A nanobody against a cytochrome b5-like domain

Our starting design is a nanobody that sits against the N-terminal stretch of its target, a cytochrome b5-like heme/steroid binding domain protein from Latilactobacillus fuchuensis. Every structure and effect we discuss comes from computer prediction, with no experimental confirmation.

Target sequence: MNDTIFNQKTLAQFNGQDGQPAYVAVDGIVYDLSAIGPWAGGKHYKGLKAGQDLTDFFANSHHTPKTLKSVPQVGTYQA

Starting nanobody: EVQLVESGGGLVQPGGSLRLSCAASGRTSSLSQMAWFRQAPGQEREFVAGILVRFSATLYADSVRGRFTNSRDNSKNTLYLQMNSLRAEDTAVYYCAALSSGGRGDMENPADYDYWGQGTLVTVSS

The predicted pose of the binder on its target:
């Protein structure tokens, strides 16, 4: 069902800027976070942006797998 | 079982614009990704722009980002490439490609696409 394979280069374009959706990779799965306020519209936080593998961030935060269950899965990530 | 036909190529001056179309027919409801590739004389086929059909999300090669716009009309099963600010190095045969649902593929890798059109020539010349 999730047919598309992303890597660091291709995922990086989906960073919420220039009309792009905000995608992140967590544990090998690419998620669409465009509807989640802090990630929408090209917003970014110190050192954290959409378009990246954020597995470590999600492991160390209160934004756990529960949050990711509410957003679409777009594909898989190969680092 | 899926046929792709490109059109809209031609001769254009540098700085000009051109719009390519790729009409898809057959079992198009199962397409998962589509892309434009191009091949200049003596060069390998290179990725230009791709689209995740289900999500309408687009990926661009660095050389065309900001100048080309990739879009799809789902009701007509047609992929478009709007090419603005054309340069001599954009001269190539442009190919439309598609991959069915159930296949897994990197949008930028031509080997991952199952269906190809015959191509349409774009020439950018003074």
């Amino acid at each position: 069902m999730n047919d598309t394979i992303f890597n660091q280069k291709t995922l990086a374009q989906f960073n919420g800027q220039d009309g792009q959706p905000a995608y992140v990779a967590v544990d090998g799965i690419v998620y669409d976070l465009s509807a989640i306020g802090p990630w929408a519209g090209g917003k970014h936080y110190k050192g954290l942006k959409a378009g990246q593998d954020l597995t470590d961030f999600f492991a160390n935060s209160h934004h756990t797998p529960k949050t990711l269950k509410s957003v679409p899965q777009v594909g898989t990530y190969q680092a | 079982e899926v046929q792709l036909v490109e059109s809209g190529g031609g001769l254009v001056q540098p700085g000009g614009s051109l719009r390519l179309s790729c009409a898809a027919s057959g079992r198009t409801s199962s397409l998962s990704q589509m892309a434009w590739f191009r091949q200049a004389p003596g060069q390998e086929r290179e990725f230009v722009a791709g689209i995740l059909v289900r999500f309408s999300a687009t990926l661009y090669a660095d050389s065309v980002r900001g100048r080309f716009t990739n879009s799809r009309d789902n009701s007509k099963n047609t992929l478009y490439l709007q090419m603005n600010s054309l340069r001599a190095e954009d001269t190539a045969v442009y190919y439309c490609a598609a991959l069915s649902s159930g296949g897994r593929g990197d949008m930028e890798n031509p080997a991952d696409y199952d269906y190809w059109g015959q191509g349409t020539l774009v020439t950018v010349s003074s």

Numbering runs sequentially along each chain and follows no antibody scheme. The nanobody's CDR3 lies along the target's N-terminal loop, hydrogen bonding to Asp3, Ile5 and Asn7, and reaches the helix at Lys9 and Thr10. CDR1 meets the target's Asp3 and Thr4. CDR2 spreads across the target's Thr4, Gln13, Phe14, Gln20, Pro21 and Val74. Each variant is made from the best design so far, the baseline, and compared with it.

1. We begin with L59F/G105A. In CDR2, Leu59 packs against the target's Thr10, Gln13 and Phe14, while in CDR3, Gly105 pairs backbone to backbone with the target's Asp3 and Ile5. With these mutations, the complex is predicted to form far less readily. No reliable pose emerges. The ring might crowd the helix, or the methyl might disturb the backbone pairing, but we cannot separate the two.

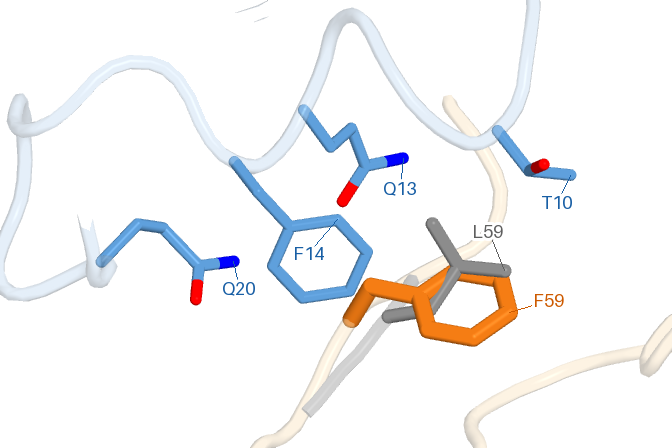
L59F, laid onto the earlier design's pose, near the target's Thr10, Gln13, Phe14 and Gln20, with the old side chain gray, the new one orange and target residues blue. Dashes in these pictures mark polar contacts in a single prediction; the text goes by what most predictions agree on, which may be fewer bonds.

2. G102S/G105R/E108I changes CDR3. Gly102 and Gly105 both reach the target's Asp3 through their backbones, and Glu108 forms a salt bridge with the target's Lys9 and rests on Thr10. This variant probably binds worse, by the prediction. Its placement is uncertain. Isoleucine cannot keep a salt bridge, and replacing glycines restricts the loop's shapes, so either may contribute.

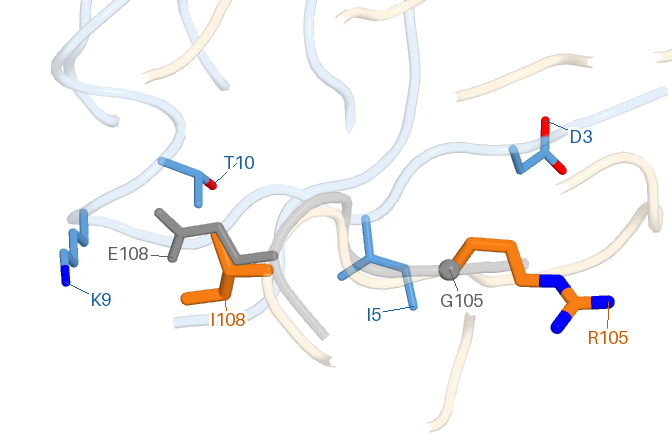
G105R and E108I with the target's Asp3, Ile5, Lys9 and Thr10.

3. G103L replaces a CDR3 glycine that only grazes the target's Asp3. The predicted binding outlook is strongly negative. The model cannot place the nanobody with confidence, and so faint an original contact does not explain why.

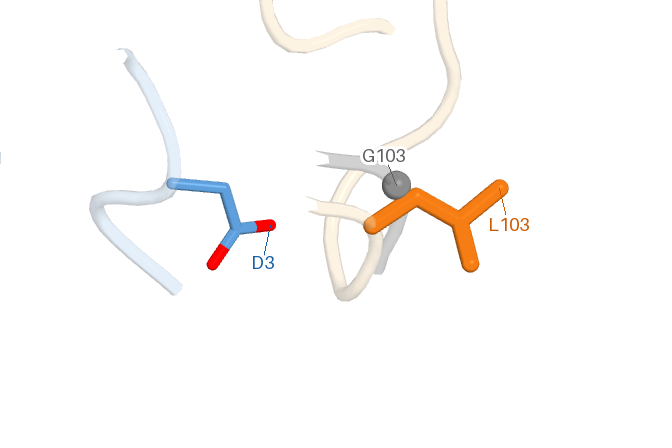
G103L beside the target's Asp3.

4. T58S/G103R changes that same glycine along with CDR2's Thr58, whose backbone hydrogen bonds to the target's Gln20. If the nanobody takes both, the complex is expected to form more readily, and this becomes our baseline. Ser58 keeps the backbone bond, and Arg103 still only brushes the target's Asp3. A positive charge may suit that acidic neighbor better than leucine does, though no salt bridge appears and neither mutation can claim the gain alone. Evidently position 103 has room for a large side chain.

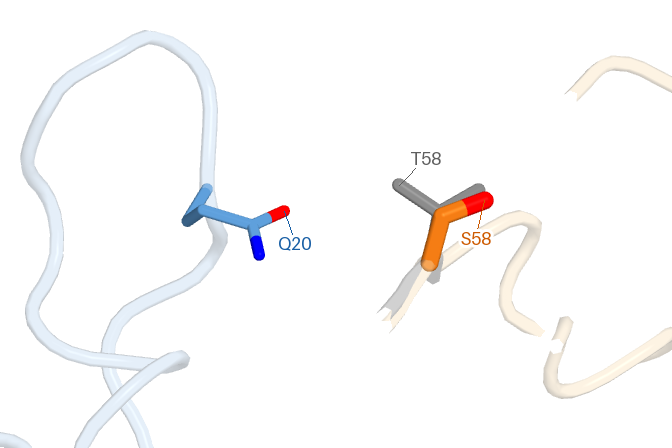
T58S beside the target's Gln20.

5. G105F/M107Y/E108D again alters CDR3. Gly105 pairs with the target's backbone, Met107 lies against the target's Thr4 and Phe14, and Glu108 engages the target's Lys9 and Thr10. The variant is predicted to bind far worse. There is no trustworthy pose to inspect. Two new rings could overcrowd the loop, and the shorter aspartate might fall short of the lysine.

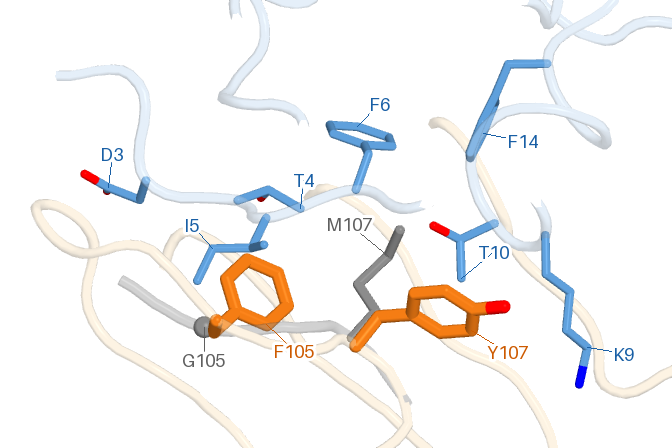
M107Y and G105F, laid onto the earlier design's pose, with target residues including Asp3, Thr4, Ile5 and Phe14.

6. F55L acts on the CDR2 ring that rests against Val74, on a strand of the target. Here the computed outlook for binding is sharply negative. The nanobody no longer settles convincingly. Leucine is still hydrophobic, so we infer that this patch needs something more specific, perhaps phenylalanine's reach and flat face.

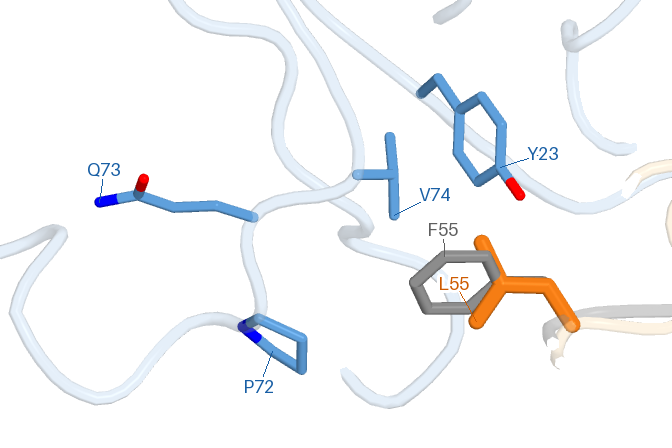
F55L with the target's Tyr23, Pro72, Gln73 and Val74.

7. In S101K/G105N, we replace CDR3's Ser101, which hydrogen bonds to the target's Asp3, and Gly105, with its backbone pairing to the target's Asp3 and Ile5. With this pair, the modelled complex forms less readily. Lys101 finds no stable partner, while Asn105 keeps the pairing. Elsewhere, the binder's Gly102 loses the target's Asp3, and its Glu108 lets go of the target's Lys9 and Thr10. That pattern suggests a shift along the loop.

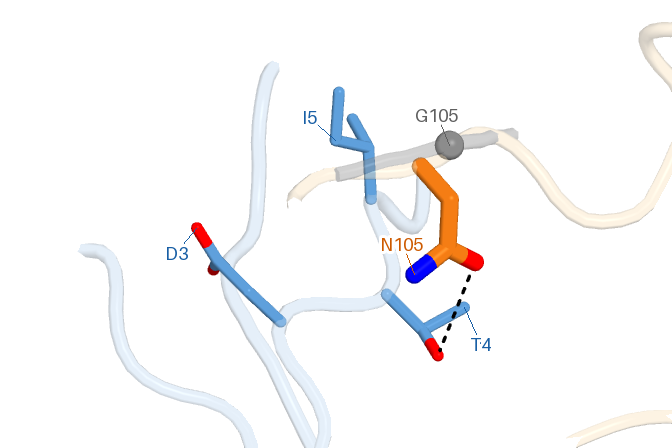
G105N with the target's Asp3, Thr4 and Ile5.

8. Q33S shortens the CDR1 glutamine that hydrogen bonds to the target's Thr4. The variant is expected to bind about equally well, so the baseline stays. Ser33 scarcely reaches the threonine, and the binder's Met107 loses the target's Phe14. Apparently the interface can spare both interactions.

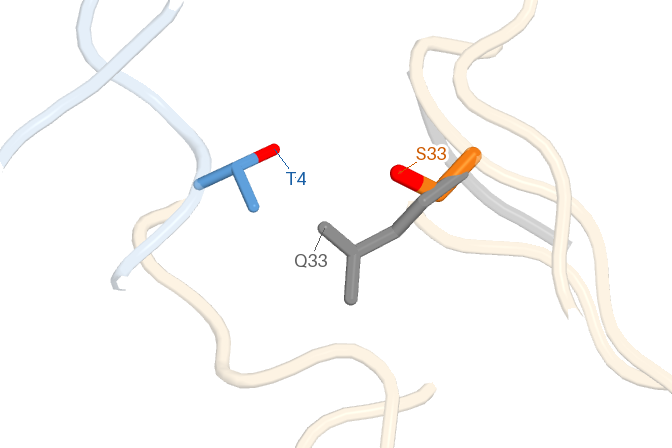
Q33S beside the target's Thr4.

9. G102A/R104H changes Gly102, whose backbone bonds to the target's Asp3, and Arg104, which lies along the target's Ile5 and hydrogen bonds to Thr76. The binding outlook, as predicted, is very poor. No dependable pose results. Arginine offers a long nonpolar stem with a polar tip, which histidine may be too short to imitate, but the lost glycine could matter as well.

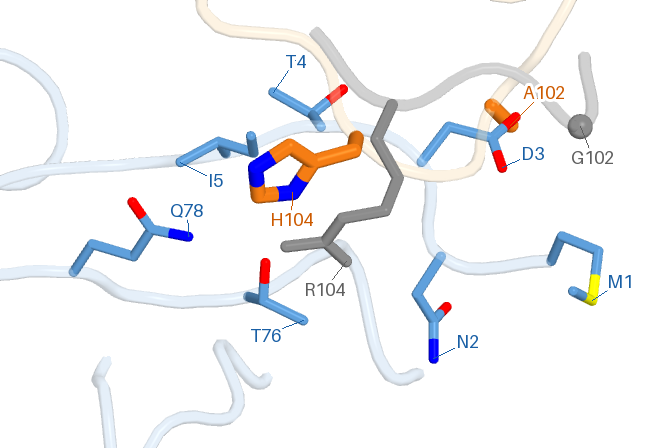
R104H and G102A, laid onto the earlier design's pose, with target residues including Asp3, Ile5 and Thr76.

10. Now S101K comes alone, replacing the serine that bonds to the target's Asp3. With this mutation, the complex is predicted to form about as readily, and we keep the baseline. Lys101 again has no lasting contact, and the binder's Phe55 picks up the target's Asn2. The serine's bond seems dispensable, which points to G105N as the likelier cause of the loss in variant 7.

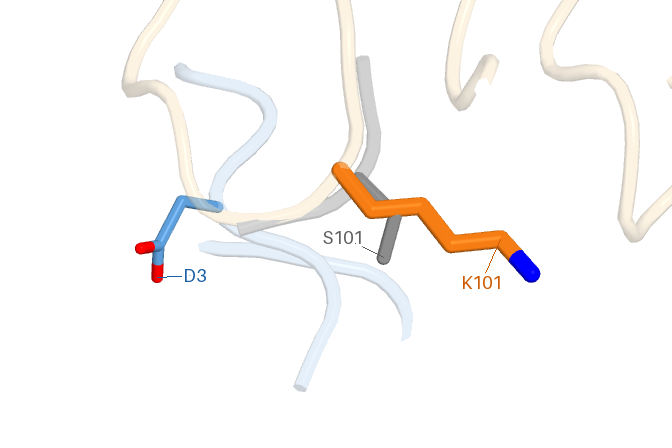
S101K beside the target's Asp3.

11. L59Y puts a ring where leucine meets the target's Thr10, Gln13 and Phe14. This variant binds about equally, the prediction suggests, and is not carried forward. Tyr59 covers the same residues. The binder's Gln33 adds packing on the target's Thr4, and its Met107 on the target's Phe6 and Thr10, without evident benefit. Since a ring fits here, suspicion in variant 1 moves toward G105A.

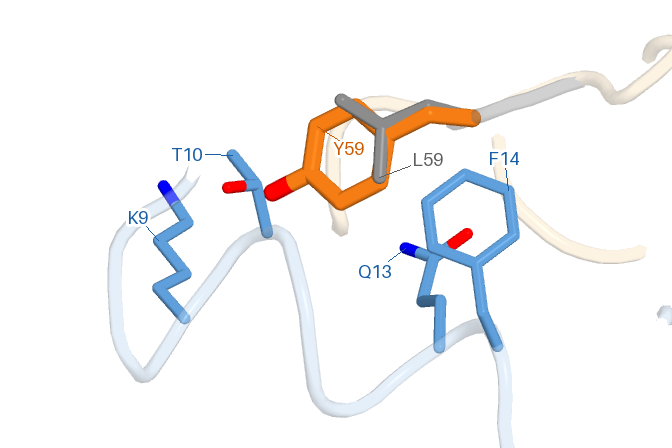
L59Y with the target's Lys9, Thr10, Gln13 and Phe14.

12. L52I moves the branch point of a CDR2 side chain that touches the target's Thr4. The predicted outlook for binding is positive, and we have a new baseline. Ile52 keeps that contact and also reaches the target's Phe6. The binder's Phe55 gains the target's Pro72, while its Ala57 loses the target's Pro21. Isoleucine's shape probably fits this hydrophobic spot more closely.

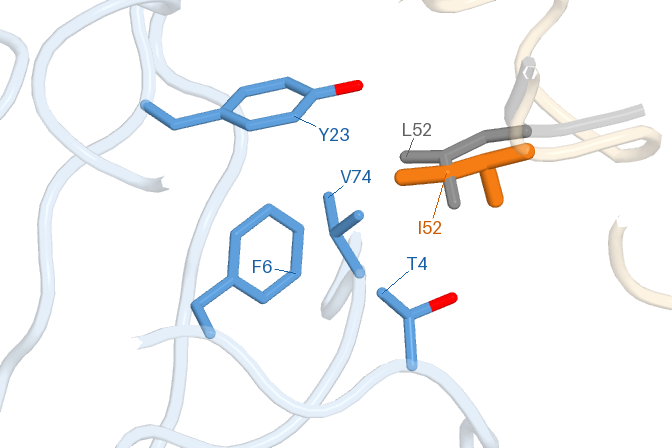
L52I with the target's Thr4, Phe6, Tyr23 and Val74.

13. R54S replaces a CDR2 arginine that only skims the target's Asn2 and Gln73. If we make this change, the complex is expected to form less readily. Ser54 actually gains a hydrogen bond to the target's Asn2, but the binder's Met107 loses the target's Thr4 and Phe14. Arginine's length or charge may help indirectly, in a way its own contacts do not reveal.

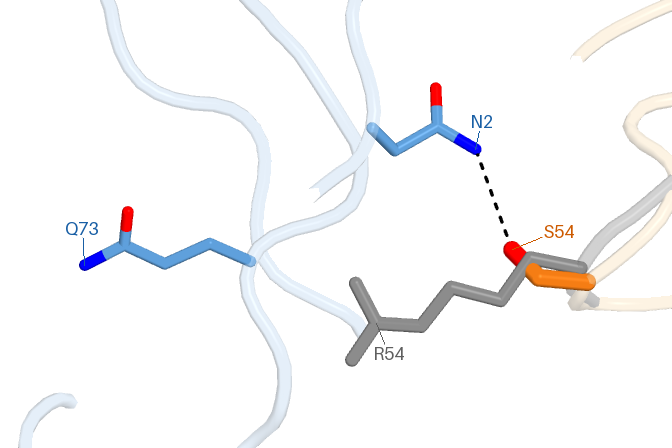
R54S with the target's Asn2 and Gln73.

14. D106F/M107L/P110L is all in CDR3. Asp106 by now lies only loosely near the target's Ile5, Asn7 and Thr10, Met107 packs against the target's Thr4 and Phe14, and Pro110 has no regular contact. The variant is predicted to bind better and becomes the baseline. Phe106 packs against the target's Ile5 and Asn7, Leu107 keeps only the target's Thr4, and Leu110 stays clear. The binder's Glu108 trades the target's Lys9 and Thr10 for a hydrogen bond to Asn7. Covering an isoleucine with a ring is a plausible source of the gain, although no variant isolates it.

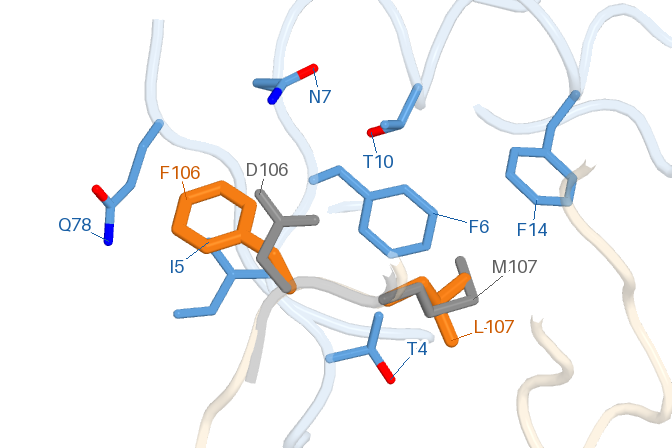
D106F and M107L with target residues including Thr4, Ile5, Asn7, Thr10 and Phe14.

15. F55W/L59T/F106S changes Phe55, on the target's Pro72 and Val74; Leu59, on the target's Thr10, Gln13 and Phe14; and Phe106, on the target's Ile5 and Asn7. The modelled binding outlook is strongly negative. Trp55 keeps the same partners. Thr59 hydrogen bonds to the target's Gln13 and still touches Phe14 but loses Thr10, and Ser106 hardly meets the target's Ile5. Lost packing at the two shrunken positions is a reasonable explanation, though tryptophan may share the blame.

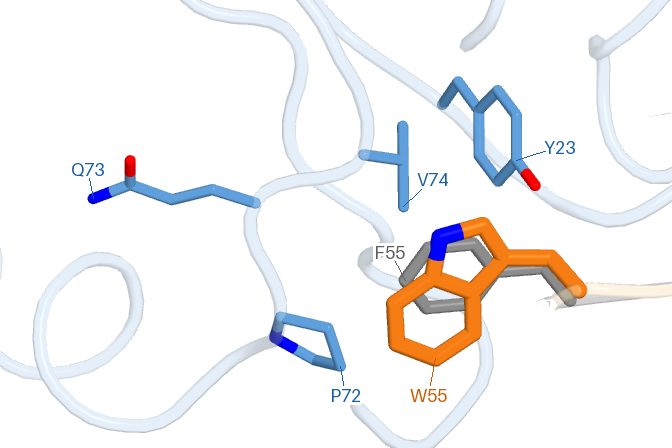
F55W with the target's Tyr23, Pro72, Gln73 and Val74.

16. R54K exchanges the arginine that skims the target's Asn2 and Gln73 for another basic residue. With lysine, the complex is predicted to form just about as readily, and the baseline stands. Lys54 holds no persistent contact. Set beside the serine result, this suggests that length or positive charge matters more here than direct contact.

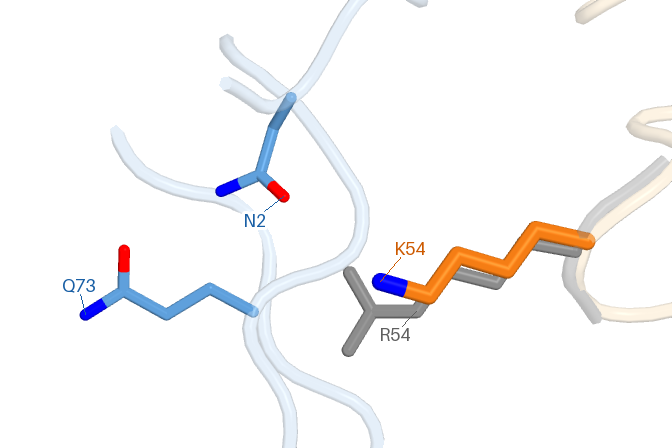
R54K with the target's Asn2 and Gln73.

17. S58T/G105V restores threonine where the backbone bonds to the target's Gln20, and replaces the glycine paired with the target's Asp3 and Ile5. The variant probably binds worse, according to the model. Both positions keep their backbone bonds, but the binder's Phe55 loses the target's Pro72, and its Glu108 loses the target's Asn7. A side chain at 105 may unsettle the surrounding fit even when the pairing survives, though the reversion at 58 could also contribute.

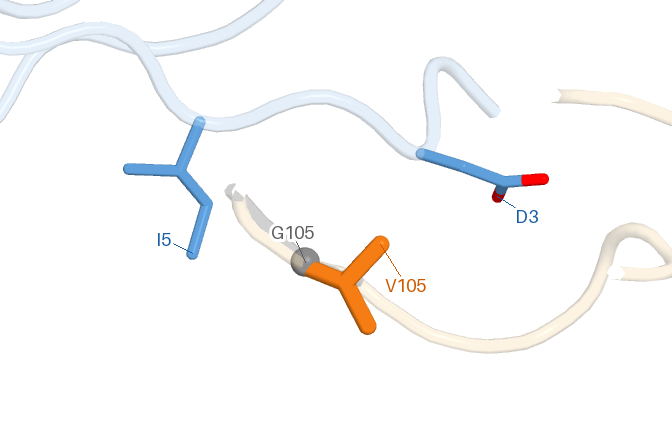
G105V with the target's Asp3 and Ile5.

18. F55S/S58H/R104N replaces Phe55, on the target's Pro72 and Val74; Ser58, bonded to the target's Gln20; and Arg104, which spans the target's Ile5 and Thr76. The predicted outlook for binding is very unfavorable. Ser55 gives up its packing for a hydrogen bond to the target's Tyr23, and His58 retains the backbone bond. Asn104 touches the target's Ile5 but misses Thr76, and the binder's Phe106 gains the target's Gln78. The new contacts seem poor compensation for the ring and the arginine.

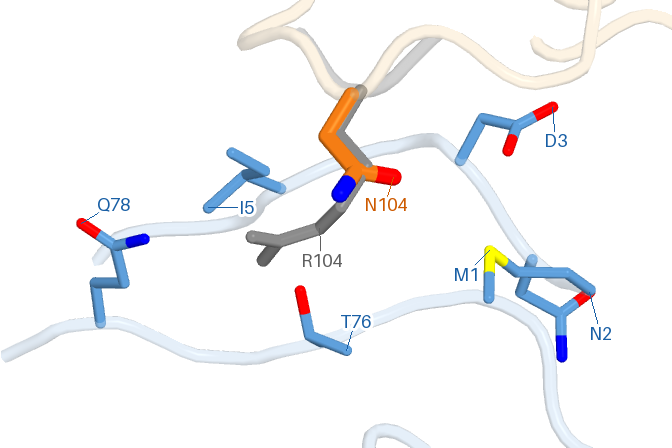
R104N with target residues including Asp3, Ile5, Thr76 and Gln78.

The best design overall is variant 14, which carries L52I/T58S/G103R/D106F/M107L/P110L. It is predicted to bind far better than the start, with a confidently modelled interface. Its framework also takes part, with Asp62 forming a salt bridge to the target's Lys9 and Arg65 resting on the target's Gln13.

Final nanobody: EVQLVESGGGLVQPGGSLRLSCAASGRTSSLSQMAWFRQAPGQEREFVAGIIVRFSASLYADSVRGRFTNSRDNSKNTLYLQMNSLRAEDTAVYYCAALSSGRRGFLENLADYDYWGQGTLVTVSS

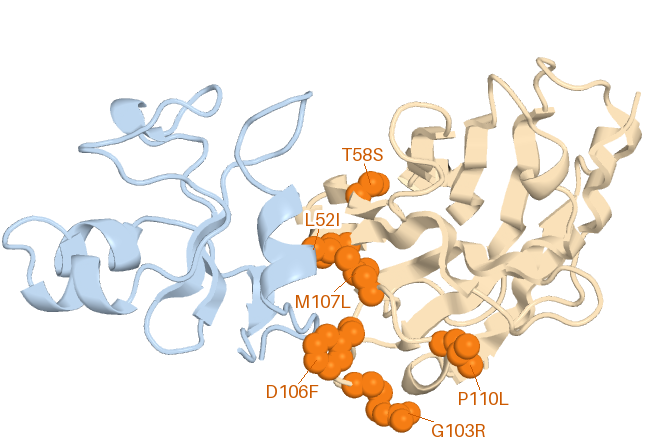
The whole final complex, with the target pale blue, the binder pale orange and side chains that differ from the start as orange spheres.

So what does this target want? The predictions favor a CDR3 that pairs backbone to backbone with the target's Asp3 and Ile5, using glycine at binder position 105. Every variant replacing that glycine fares worse, as do those replacing Gly102 or Arg104, though always alongside other mutations. Arginine at 104 suits the span from the target's Ile5 to Thr76, and the favored loop also has arginine at 103 and phenylalanine at 106.

In CDR2, the predictions favor isoleucine at 52 against the target's Thr4 and Phe6, phenylalanine at 55 against the target's Pro72 and Val74, leucine or tyrosine at 59 against the target's helix and Phe14, and a long basic residue at 54. The side-chain hydrogen bonds from binder positions 33 and 101 look optional. The predictions argue against leucine at 55 or 103, and against giving up hydrophobic packing for a small polar residue, even one that gains a hydrogen bond.